Interviewer: The target is DtcB, a Detocs response regulatory protein from Gammaproteobacteria: MILIVEDDAHKSSQILELVNLVIGSGAEVKLVDNVMDAVRFLFEMTPEKIILDMSLPSHKALPGQGTPVPLPTGGIEVLLELRMKSHMGLPILILTQYPEIEIEDEPVPVAESALTFQEEYGFTDIEACYYDHNDSKPWKQKTMEFLKS

The starting design is a 94-residue minibinder: MTELEEVFVIMKEFQEALEKNPKDAKKHKKKLKENLPILREFAEKYPKKYPDITVVIDFLSFPEFLELEDSEFLFQLNFSVRFLIRQIKRELRK

In silico complex, binder last:
Amino acid sequence: MILIVEDDAHKSSQILELVNLVIGSGAEVKLVDNVMDAVRFLFEMTPEKIILDMSLPSHKALPGQGTPVPLPTGGIEVLLELRMKSHMGLPILILTQYPEIEIEDEPVPVAESALTFQEEYGFTDIEACYYDHNDSKPWKQKTMEFLKS
Amino acid sequence: MTELEEVFVIMKEFQEALEKNPKDAKKHKKKLKENLPILREFAEKYPKKYPDITVVIDFLSFPEFLELEDSEFLFQLNFSVRFLIRQIKRELRK
């Protein structure tokens, strides 16, 4: 079971293509598009792996609400909920479209963020990769390696 | 006490009430209705200054939220209170 937390439809479809390529059509995948639904899933089940965006809406829209606004700290909130449940050993790949991640009020380059997540939050199997709109080869290779591990 | 600190106190009171009475949705819906005027005033005043906080307050203020089934209401309220407390703490430390 792979949990994918991603609110952008194009990006999530690309990730699902890679899951199908690497693992096959029998792969068990849960796709959620907001922090609250990710937390709900994690309350009920422990995934084998997590692919996580940083910018996420906090909630799914209720009937009659407009489109939910993504929050830059959304992915951090998922990590904090994992830490509350002592799930710091789960394999996590962060795929973010921003070159830096704000961790404890400090901007951290994506390439350096895994160490910061270990030092600040205790995650022992976390990686981060820049999702480049103009050059998909590096993040796709990283994602396929993550899915095979 | 600032307006942000007042919202923080309200959220801490919700957290304590949810811990004490974790399944009493009617009690927590009543408490939310009682605090909506203060929460709405804050969200209307500071949508640009505190967007991570006011978006969640707007969610709690939406009429359909109070109409949720008890177990769903309690889950979403617990999550929202935790989320808000973390965001408010971050702002208060600035």

What is the site like?

Designer: It combines helices and loops. The target's helices present nonpolar Val35, Met36 and Val39 alongside charged Arg40, Glu77 and Glu81, while its loops contribute His59, Leu62 and Leu71. All structures and outcomes here are computed, not measured.

Interviewer: Our reference is the best design so far, initially the starting one. True or false: F59G+S80N+F83V would cost it some binding.

Designer: True, the predicted loss is large. Binder Phe59 rests against target His59 and Leu62, whereas glycine hardly reaches the target. Binder Asn80 loses serine's hydrogen bond to target His59, and Val83 gives up target Ser58 and Leu71. Lost packing probably matters, but the mutations can't be judged separately.

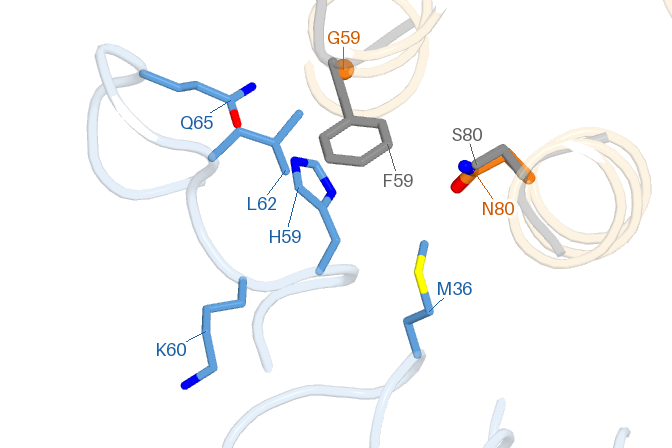
F59G and S80N, with old side chains gray, new ones orange, and target residues including Met36, His59 and Leu62 blue. Throughout, dashed lines are the polar contacts of just the one model drawn; the discussion ignores those that don't recur across predictions.

Interviewer: Should I expect F59V+F75Q+R90S to boost binding?

Designer: No, expect a steep decline. In the reference, binder Phe59 and Phe75 provide packing, and Arg90 forms a salt bridge with target Glu77. This design has no reliable predicted placement, so its new contacts are unknown.

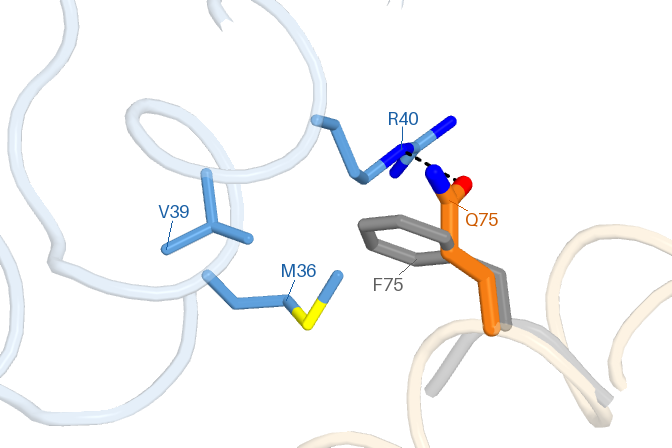
F75Q with target Met36, Val39 and Arg40.

Interviewer: Does D52Q+F62M+R86K improve binding, or is it a liability?

Designer: It's a serious predicted liability. Binder Lys86 keeps the salt bridge to target Glu77 but loses arginine's contacts with target Glu81 and Leu80. Binder Met62 no longer meets target Gly64. A new hydrogen bond from binder Gln52 to target Thr73 apparently can't compensate.

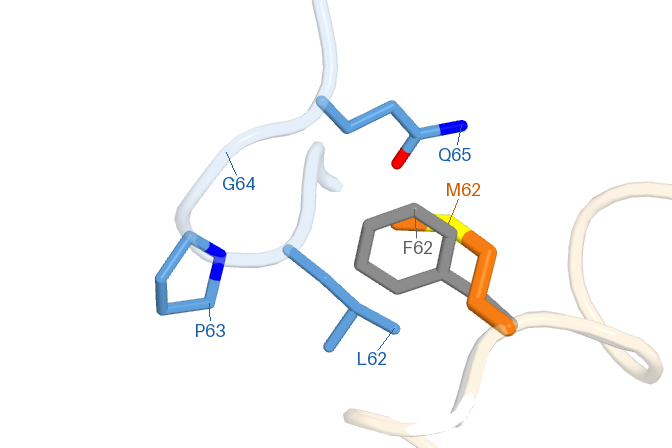
F62M with target Leu62, Gly64 and Gln65.

Interviewer: True or false: F62Q+R82L+R86Y would weaken binding.

Designer: True, modelled binding falls. Binder Gln62 adds a hydrogen bond to target Gln65, and Tyr86 still lies against target Glu77 and Leu80. But the salt bridges from binder Arg82, Arg86 and even the unchanged Arg90 disappear, plausibly leaving that acidic patch poorly matched.

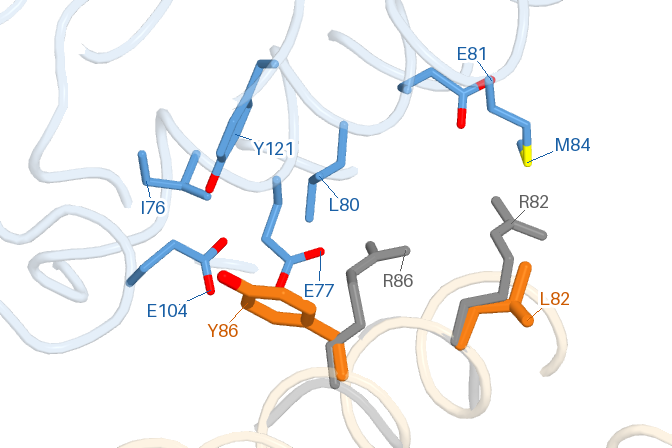
R86Y and R82L with target Glu77, Leu80, Glu81 and Met84.

Interviewer: Should I expect a boost from E64K+F75Q+R90F?

Designer: No, expect much weaker binding. Binder Gln75 trades ring packing against target Val39 and Arg40 for a hydrogen bond to that arginine. Binder Phe90 touches target Glu104 and Asp105 but can't replace the salt bridge to Glu77. Binder position 64 only grazes the target either way.

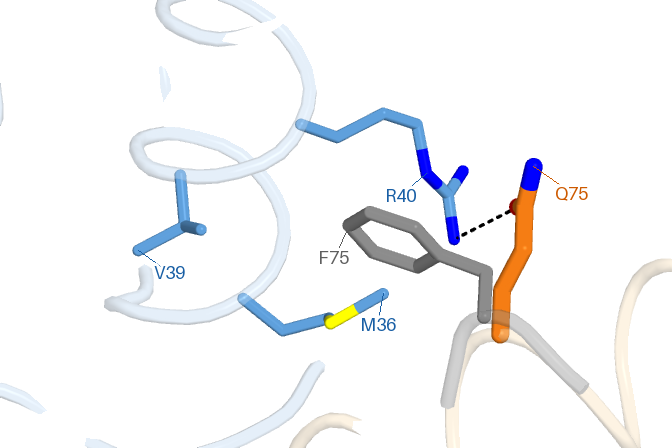
F75Q with target Met36, Val39 and Arg40.

Interviewer: Does F75Q+Q76L+R82N help binding or hurt it?

Designer: It hurts badly in the prediction, and the binder shifts. Its position 75 moves from target Val39 and Arg40 to Phe43, and its position 76 from target Met36 to Arg40. Binder Asn82 loses arginine's hold on target Glu81 and Met84. Together, the original residues may help fix the binder's position.

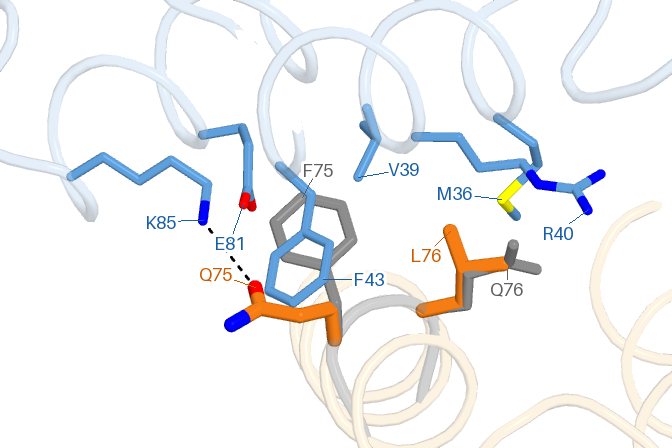
F75Q and Q76L, with the old binder laid onto the new pose, near target Met36, Arg40 and Phe43.

Interviewer: True or false: D52S would cost the binder some binding.

Designer: False; it gains predicted binding and becomes the reference. Binder Asp52 only brushes target Leu71, Pro72 and Thr73, while serine settles against that leucine. Removing a charge beside a nonpolar side chain may be the benefit.

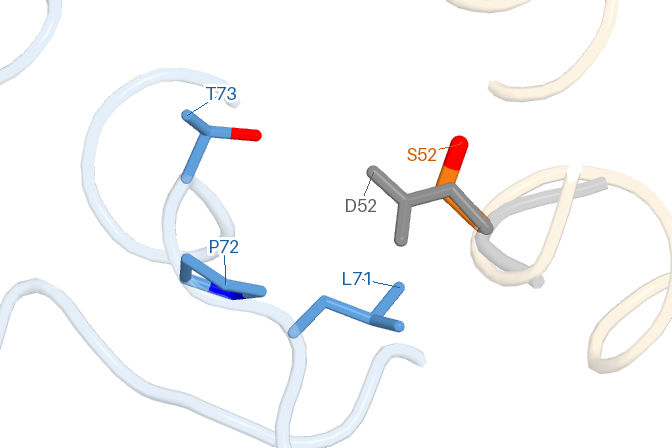
D52S with target Leu71, Pro72 and Thr73.

Interviewer: With binder Ser52 carried forward, should I expect F59T+F79M+F83W to boost binding?

Designer: No, expect a large decline. Binder Thr59 gains a hydrogen bond to target Gln65 but loses target Leu62. Binder Met79 reaches target Glu81 and lets go of Val35, which binder Trp83 picks up. These mixed changes don't single out a cause.

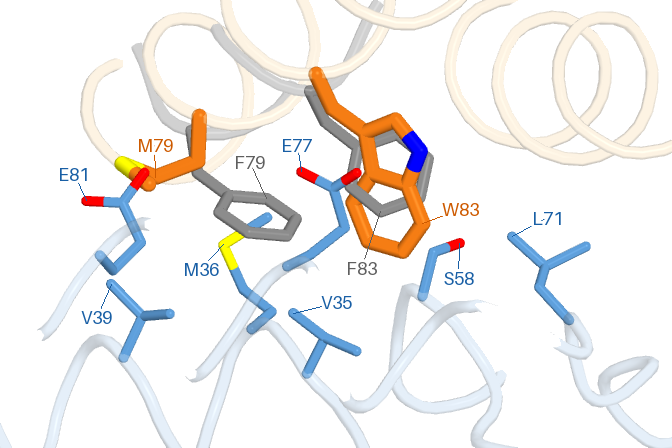
F79M and F83W with target Val35, Met36, Leu71 and Glu77.

Interviewer: Does S52M improve binding, or is it a liability?

Designer: Neither; it's predicted to be about neutral, so serine stays. Both side chains lean on target Leu71, which suggests that losing aspartate matters more than size here.

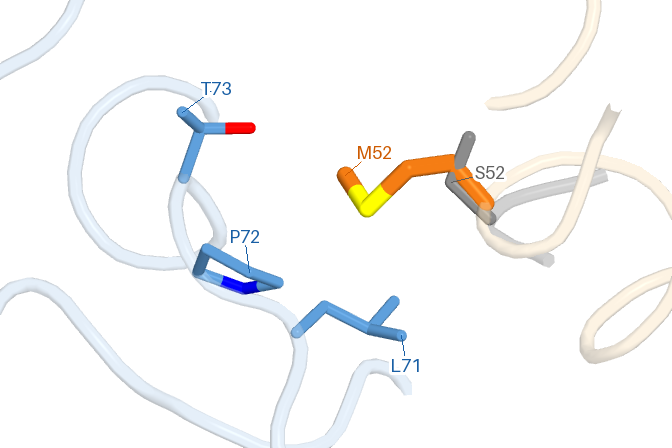
S52M with target Leu71, Pro72 and Thr73.

Interviewer: True or false: F59I+F75V+R90E would cost some binding.

Designer: True, computed binding drops sharply. Binder Ile59 loses target Leu62, and binder Val75 loses target Val39. Binder Glu90 replaces a salt bridge to target Glu77 with a negative charge near target Asp105, and binder Arg93 loses its bridge to that aspartate. Repulsion and thinner packing may both contribute.

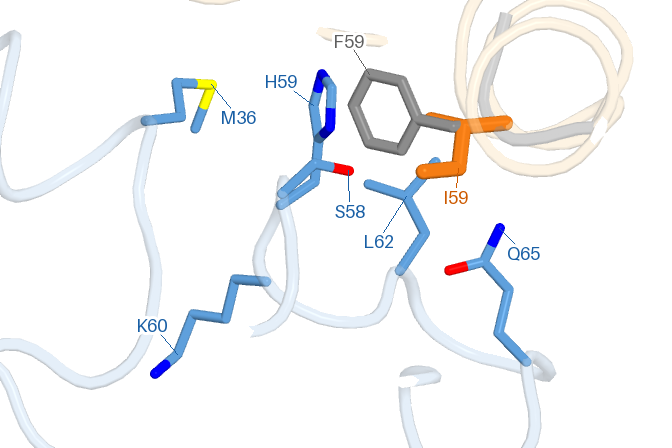
F59I with target His59, Leu62 and Gln65.

Interviewer: Should I expect F79I to strengthen binding?

Designer: No, expect a large loss from this mutation alone. Binder Phe79 spans target Val35, Met36 and Val39, but isoleucine misses Val35. Being hydrophobic seems insufficient without the ring's reach and shape.

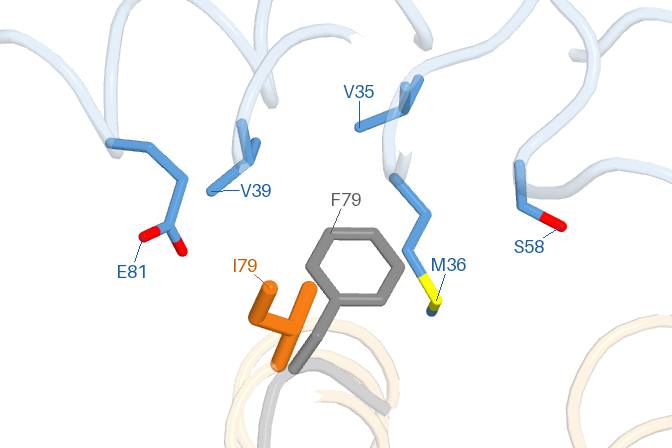
F79I with target Val35, Met36 and Val39.

Interviewer: Is F75L an improvement or a liability?

Designer: It's a predicted liability. Binder Leu75 keeps target Arg40 but touches Met36 in place of Val39. The broad ring probably covers this helical surface better.

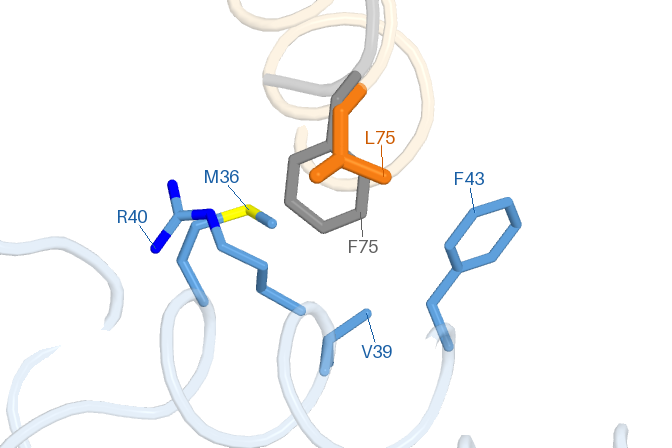
F75L with target Met36, Val39, Arg40 and Phe43.

Interviewer: True or false: P51E+V55E+F59L would cost some binding.

Designer: False; modelled binding improves, and this becomes the reference. Binder Pro51 and Val55 make little or no contact, whereas both glutamates lie against target Val69, and Glu55 hydrogen-bonds to its backbone. Binder Leu59 preserves the contacts with target His59 and Leu62. The added grip on the loop may explain the gain, though no mutation is isolated.

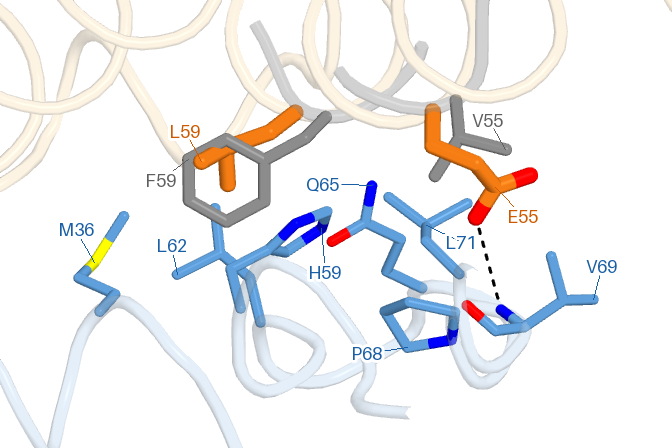
F59L and V55E with target His59, Leu62 and Val69.

Interviewer: Should I expect R86E+Q87W+R93D to boost that reference's binding?

Designer: No, expect a severe decline. Binder Arg86 pairs with target Glu77 and Glu81, and binder Arg93 with target Glu104 and Asp105. Their acidic replacements make no lasting contact, probably because like charges repel. Binder Trp87 retains a hydrogen bond to target Glu77.

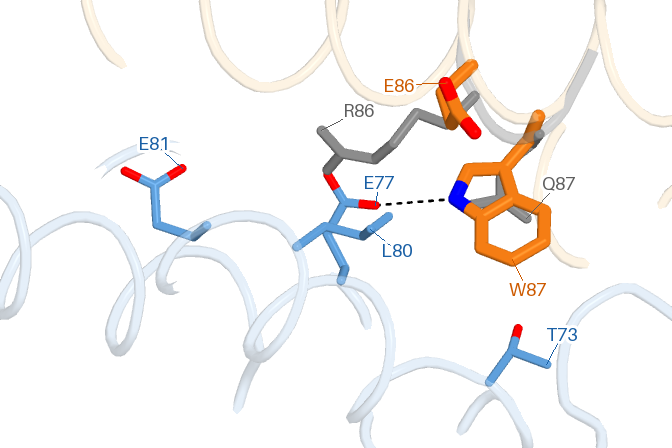
R86E and Q87W with target Thr73, Glu77 and Glu81.

Interviewer: Does I38K+E55V+Q87N improve binding or impair it?

Designer: Neither; predicted binding is about the same, and the reference stands. Binder position 38 makes no steady contact either way, and Asn87 keeps glutamine's hydrogen bond to target Glu77. Binder Val55 loses the bond to target Val69, so that bond may be dispensable.

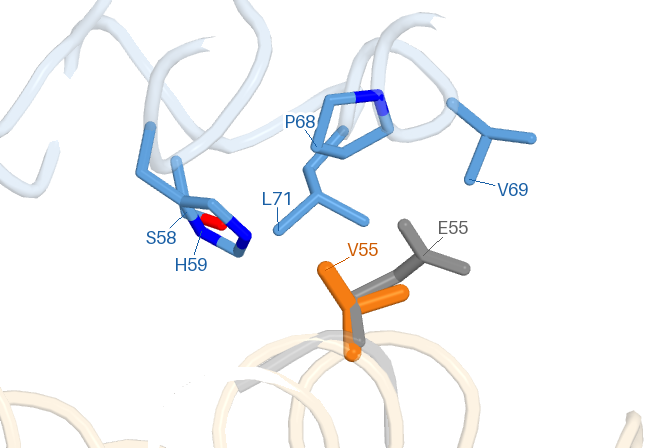
E55V with target Ser58, Pro68 and Val69.

Interviewer: True or false: F83W would cost some binding.

Designer: False; predicted binding is retained, and the reference is unchanged. Binder Trp83 keeps phenylalanine's contacts with target Ser58, Leu71 and Glu77, and adds Val35. That points toward F59T or F79M in the earlier loss involving F83W, although the background differs.

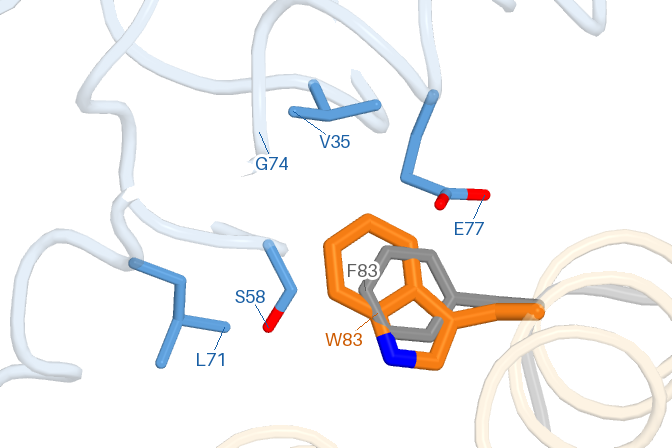
F83W with target Val35, Ser58, Leu71 and Glu77.

Interviewer: Which design is best overall?

Designer: P51E+D52S+V55E+F59L, which is predicted to bind far better than the start, with a confidently modelled interface: MTELEEVFVIMKEFQEALEKNPKDAKKHKKKLKENLPILREFAEKYPKKYESITEVIDLLSFPEFLELEDSEFLFQLNFSVRFLIRQIKRELRK

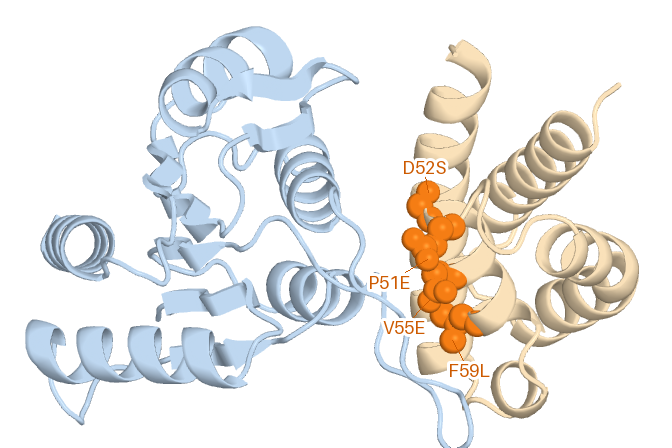
The final complex, with the target pale blue, the binder pale orange and side chains that differ from the start as orange spheres.

Interviewer: What does this target want from a binder?

Designer: The predictions favor phenylalanine at binder positions 75 and 79, covering target Val35, Met36 and Val39. Binder position 83 accepts phenylalanine or tryptophan. They also favor arginines at binder positions 82, 86, 90 and 93, facing target Glu77, Glu81, Glu104 and Asp105, though that evidence comes from combined mutations.

Along the target's loops, they favor serine or methionine over aspartate at binder position 52, beside target Leu71. Leucine or phenylalanine at binder position 59 reaches both target His59 and Leu62, with binder Phe62 on the same loop. Binder Glu51 and Glu55 add contact with target Val69, but their individual value is unresolved.

The predictions argue against shrinking the central aromatic side chains, trading their packing for polar contacts, and removing or reversing the positive charges opposite the target's acidic patch.